Antibody Fv design against a Parasphingorhabdus carboxypeptidase-like regulatory domain

The binder covered a surface of strands and loops on a carboxypeptidase-like regulatory domain-containing protein from Parasphingorhabdus sp., taking in the N-terminal segment, an acidic turn and a loop near the C-terminus. Every structure and binding effect described here came from a model's predictions, and none was measured.

Target sequence: MNEPDLLIKGQVVGEDGHGIGQALVTVEGSVNFPEIAMITDDAGNFSVRLPLGDCTLQASAPDKRHGSLKICPRSGASFRIIVR

Starting Fv: VH: EVKLEESGGGLVQPGGSMKLSCAASGFSLSSYYMDWVRQSPEKGLEWVAEIESKSMNFATNYAESVKGRFTISRDDSRSVVYLQMNNLKPEDTGIYYCTGFDLIYWGQGTTLTVSS VL: DIVLTQSPASLAVSLGQRATISCRASESLEEEFSSALNWFQQKAGQPPKFLIYAADELFSGVPARFSGSGSGTDFSLIIHPVEEDDTAVYFCQQSKNGVLTFGGGTKLEIK

Co-folded model of the target and the binder:
């Protein structure tokens, strides 16, 4: 695996726009990374180092709402995953 | 090792056409977007075009200065990105770089000269 | 297009001192959670090299003596302490709204 990675920041929110704490964020489509579940902070924020390439972020809220977002990570980009 | 190698540059008269190629190796091109960036003494570094991966429907975007004249394309089975340049102008003169991974990897460039 | 204005156009700095390079954007580069501002180094005869992203995030393998700061429209690249290997031209670059632009460059020479 020779692909560079970048620190990528995002937020999990509900449909009302409020951040969702303690949400599980997982990544599909990345290669050769250990499977890691990330947990959002109280404001719904998360950070992750991602290889640059197409992948899908999936979020599961403690109240069982779910969301996903297909991304192509770029420097300086911000991601918001809406759970429903 | 990731490697990008541009080719196809040369001398061309104004109004002419040229097609650049970027051979990519050391990674699977199909999962990544790719860009062309050019550089000249007069204008410095100038982004030219971008093409997304297949999963993003090969969407393209262009700098305003080249829209309608330049077409970026890709052939993932051959690991090549292309830049078709039509109706060339003297201000298109420069070194053309193929870049990937959010402008982290660059080729060594190929030189285009548009002059009478 | 967002215009990036770098200053100074060139500077000469003694070995071990601090170099500060400024980049000003014609409009805000703030995204929701980050700034869409990167820095590149270009040595003679080479393509640009990626240094800093998101205004202040150091790319892997870049020495810690490089740092970035700023937000909104005003950004800085700081090199401290400056070493002989830092002779190069430095460019800022923005990627807001999917149209990329670069600053005009700042030439750094070591006295």

HC and LC mark binder residues in the heavy and light chains, numbered sequentially along each chain. Each trial was built on and compared with the parent sequence, the best design up to that point.

Trial 1 combined HC Y33L + LC E32L. The tyrosine had rested on target C72 and R74, and the glutamate had formed a salt bridge with target R80. The pair ranked about level with the parent sequence and was not kept. Both leucines lay against the same partners as before, while target R74 exchanged its bridge to HC E52 for bridges to HC D35 and D102.

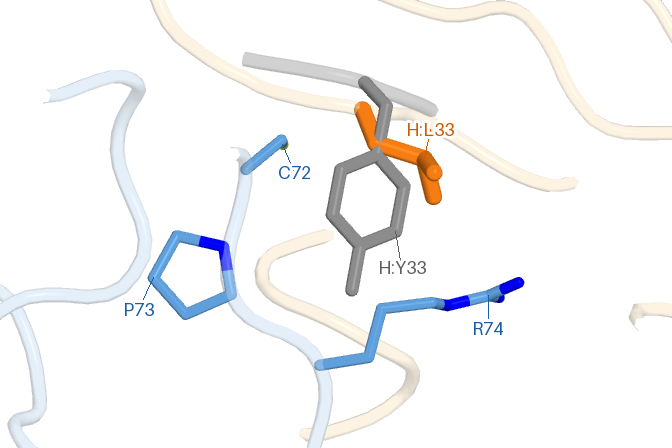
HC Y33L beside target C72, P73 and R74, with the old side chain gray, the new one orange and target residues blue. Here and below, any dashes link polar atoms that lie close in one sampled model; the discussion ignores those that don't recur across predictions.

Trial 2 made LC F33W + Y53I. LC F33 had lain across target G10, Q11 and S78, while the framework residue LC Y53 touched target L6 and S75 and hydrogen-bonded to the L7 backbone. The variant was far inferior by the score. The model could not place it reliably, and neither mutation could be blamed individually.

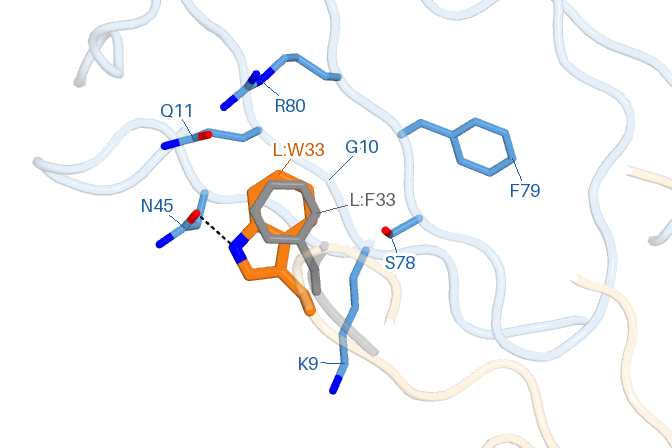
LC F33W with target K9, G10, Q11, N45 and S78 to R80.

Trial 3 tested LC Y53R alone, replacing the same ring beside target L6, L7 and S75. By the model, it was much less likely to bind. No dependable pose emerged, but a flexible, charged side chain was probably a poor substitute for a ring that both covered a leucine and bonded to backbone.

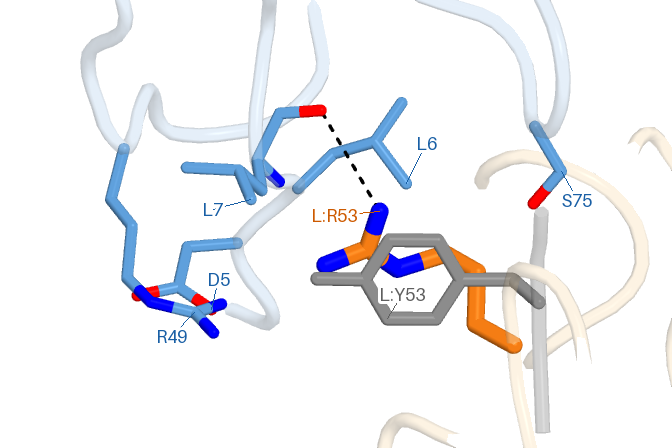
LC Y53R with target D5, L6, L7, R49 and S75.

Trial 4 paired HC S31E + LC S34G. HC S31 had shared a backbone hydrogen bond with target D54, and LC S34 had touched target G76 and bonded to its backbone. The pair ranked worse, and its placement was uncertain. An acid near target D54 or the missing serine hydroxyl could have been responsible.

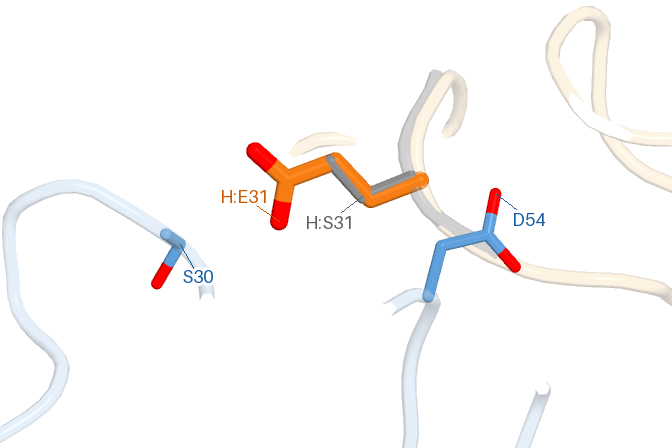
HC S31E with target S30 and D54.

In trial 5, LC E32L alone replaced the salt-bridge partner of target R80. It was predicted to stabilize the complex and entered the parent sequence. The leucine settled against target S78 and R80, target R74 switched partners as in trial 1, and HC Y33 gained a hydrogen bond to the target P73 backbone. An exposed salt bridge may have been worth less than this nonpolar contact, and HC Y33L had apparently cancelled the gain in trial 1.

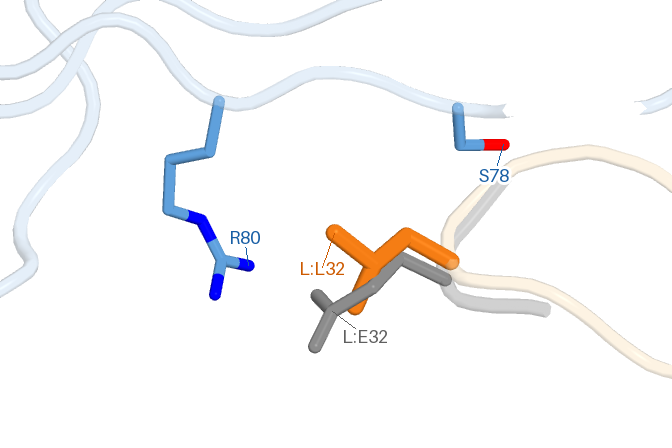
LC E32L with target S78 and R80.

Trial 6, LC F33Y + Y53F, added a hydroxyl to the ring over target G10, Q11 and S78 and removed one from the ring beside target L6 and L7. The design ranked far worse. With no trustworthy pose, crowding at LC 33 and a lost hydrogen bond at LC 53 both remained possible causes.

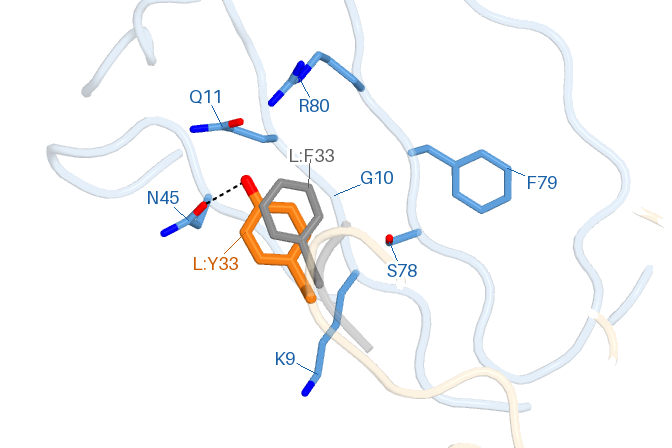
LC F33Y with target K9, G10, Q11, N45 and S78 to R80.

Trial 7 introduced HC M56F + LC F59Y. The methionine had touched target K70 and C72, and the phenylalanine target P4 and L6. The pair was superior by the score, and both mutations were carried forward. HC F56 extended its contact to target D54 and I71, while LC Y59 kept the same neighbors. The broader ring at HC 56 was a plausible source of the gain, though neither mutation was tested alone.

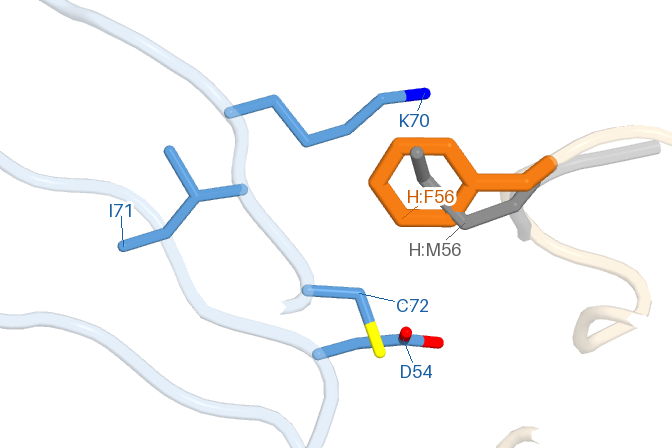
HC M56F with target D54, K70, I71 and C72.

Trial 8 was HC D102W, in CDR-H3. The aspartate had bridged to target R74 and hydrogen-bonded to both the side chain and backbone of S75. The mutation was predicted to destabilize the complex. Tryptophan still touched both residues and bonded to the target P73 backbone, but the aspartate's polar links disappeared, as did the hold of HC Y33 on that proline. Bulk seemed unable to replace a well-placed carboxylate.

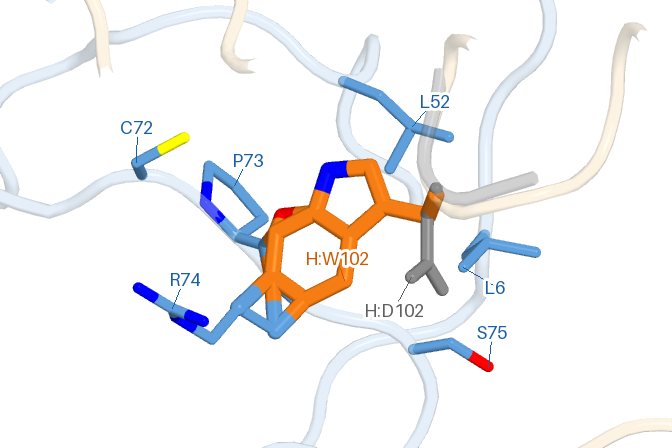
HC D102W with target L6, L52 and C72 to S75.

Trial 9 made HC D35E + L103M. The aspartate had paired with target R74, and the leucine had no consistent partner on the target. The score was essentially unchanged, so the parent sequence stood. Neither new residue held a lasting contact. Target R74 also lost its bridge to HC D102 but regained HC E52, suggesting that nearby acids could partly cover for one another.

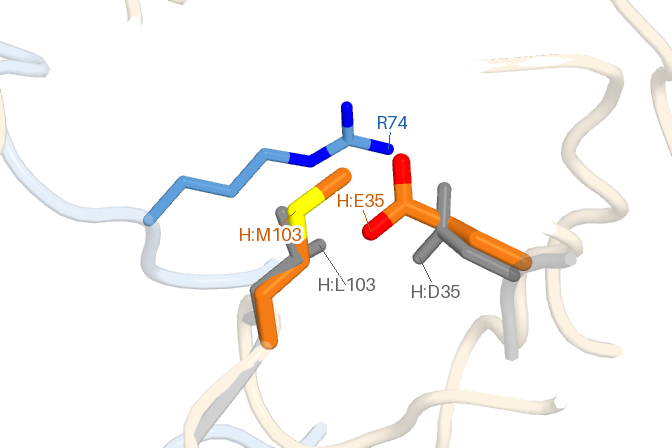
HC D35E + L103M with target R74.

Trial 10 combined LC S34N + Y53F. The serine had hydrogen-bonded to target G76 and S78, and the tyrosine to the target L7 backbone. The model rated this variant less likely to bind. Asparagine traded the backbone bond at target G76 for one at A77, while phenylalanine stayed on target L6 and S75 but lost L7. The missing hydroxyl was a likely cost, although the asparagine may have contributed.

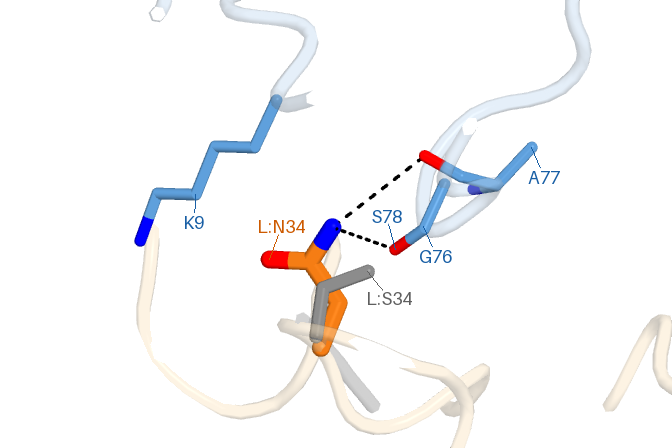
LC S34N with target K9, G76, A77 and S78.

In trial 11, HC S53R replaced a CDR-H2 serine that hydrogen-bonded to target D54. It was inferior by the score. Arginine formed a salt bridge with target D54 and touched C72, but HC S31 lost its backbone bond to that aspartate and HC Y33 lost target P73. The long side chain probably disturbed its neighbors more than the charge pair could repay.

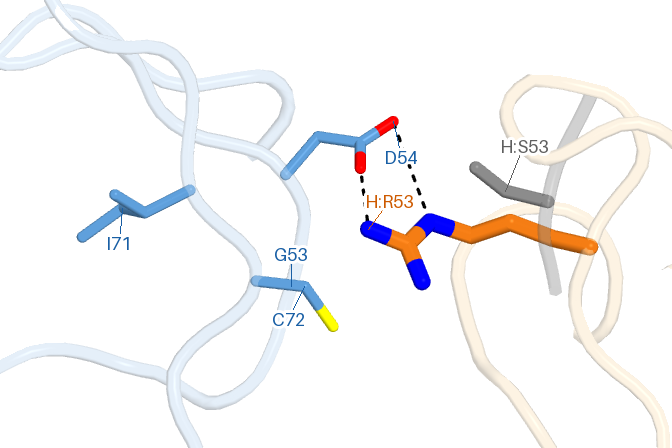
HC S53R with target G53, D54, I71 and C72.

Trial 12 tested HC S31I + Y33L. The serine had bonded to target S30 and the D54 backbone, and the tyrosine had covered target C72 to R74. The pair ranked about the same and was not adopted. Isoleucine kept the backbone bond and leaned on target G53 and D54, while leucine retained only target R74. A gain at one position may have offset a loss at the other.

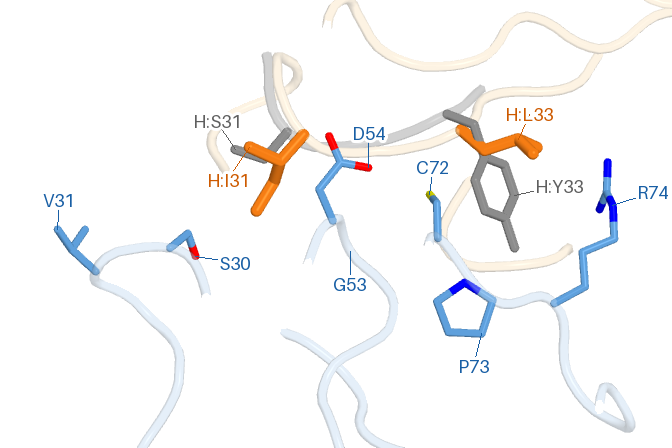
HC S31I + Y33L with target S30, V31, G53, D54 and C72 to R74.

Trial 13 made HC F56H + LC Y59L, replacing the rings on target D54 and K70 to C72 and on target P4 and L6, respectively. The pair was predicted to destabilize the complex. Histidine hydrogen-bonded to target D54 and stayed on K70 but lost I71 and C72, and leucine only grazed target L6. Reduced coverage at either site could explain the decline.

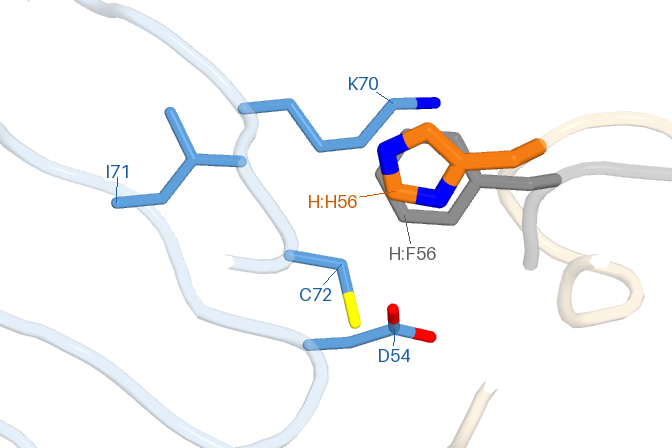
HC F56H with target D54, K70, I71 and C72.

Trial 14, HC S53L, again replaced the serine bonded to target D54. It ranked far worse. Leucine sat against target D54 and C72 with no hydrogen bond, HC S55 lost its backbone bond to target K70, and HC F56 came away from target D54. Together with the arginine result, this suggested a position suited to a small polar residue, with leucine adding the cost of covering a carboxylate it could not satisfy.

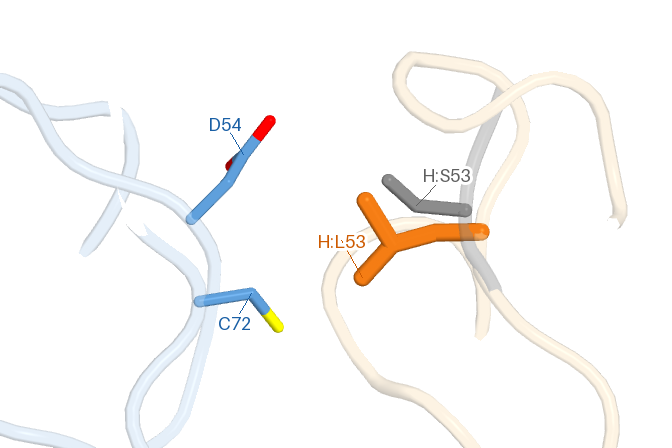
HC S53L with target D54 and C72.

Trial 15 combined HC Y32R + LC S95N. The tyrosine had hydrogen-bonded to target E3 and touched V31, L52 and G53, while the serine had only brushed target R74 and S75. By the model, the pair was more likely to bind, and both mutations were kept. Arginine formed a salt bridge with target E3 and bonded to the L52 backbone, and asparagine bonded to the side chain and backbone of target S75. Either the charge match or the longer polar reach could have supplied the gain.

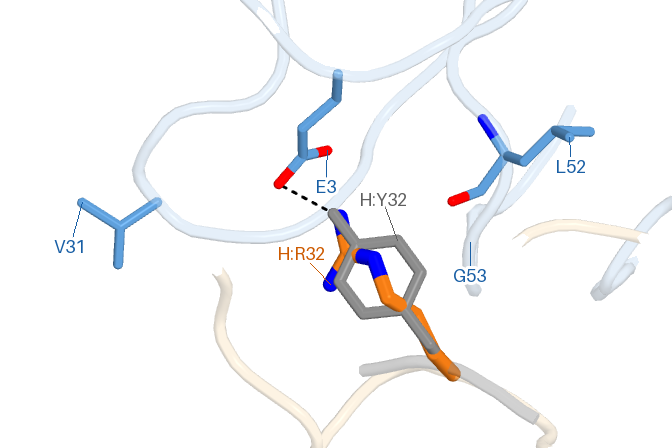
HC Y32R with target E3, V31, L52 and G53.

The best design overall carried HC Y32R + M56F and LC E32L + F59Y + S95N. It ranked far better than the starting Fv, and its predicted interface was moderately confident.

Final Fv: VH: EVKLEESGGGLVQPGGSMKLSCAASGFSLSSRYMDWVRQSPEKGLEWVAEIESKSFNFATNYAESVKGRFTISRDDSRSVVYLQMNNLKPEDTGIYYCTGFDLIYWGQGTTLTVSS VL: DIVLTQSPASLAVSLGQRATISCRASESLEELFSSALNWFQQKAGQPPKFLIYAADELYSGVPARFSGSGSGTDFSLIIHPVEEDDTAVYFCQQNKNGVLTFGGGTKLEIK

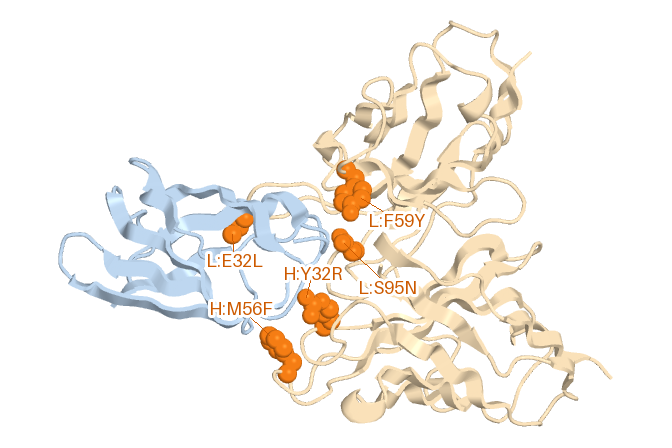
The final complex, with the target pale blue, the binder pale orange and side chains that differ from the start as orange spheres.

The predictions favored acids around target R74, at HC D35, E50 and especially D102, and hydrogen-bonding partners for target S75, at HC D102, LC N38 and LC N95. Target D54 was best served by a small polar residue at HC 53, and target R80 by leucine at LC 32 in place of an acid. Arginine at HC 32, facing target E3, was favored too, although it and LC N95 were only tested together.

The best-ranked designs also kept aromatic rings at HC 56 over target K70 to C72, at HC 33 beside target P73, at LC 33 over target G10 and Q11, and at LC 59 on target P4 and L6. Tyrosine at LC 53 suited target L6 and L7, and every variant lacking it ranked worse. The predictions argued against replacing that tyrosine, putting bulky residues at HC 53 or HC 102, and altering LC F33 or S34, though those two were only changed alongside other mutations.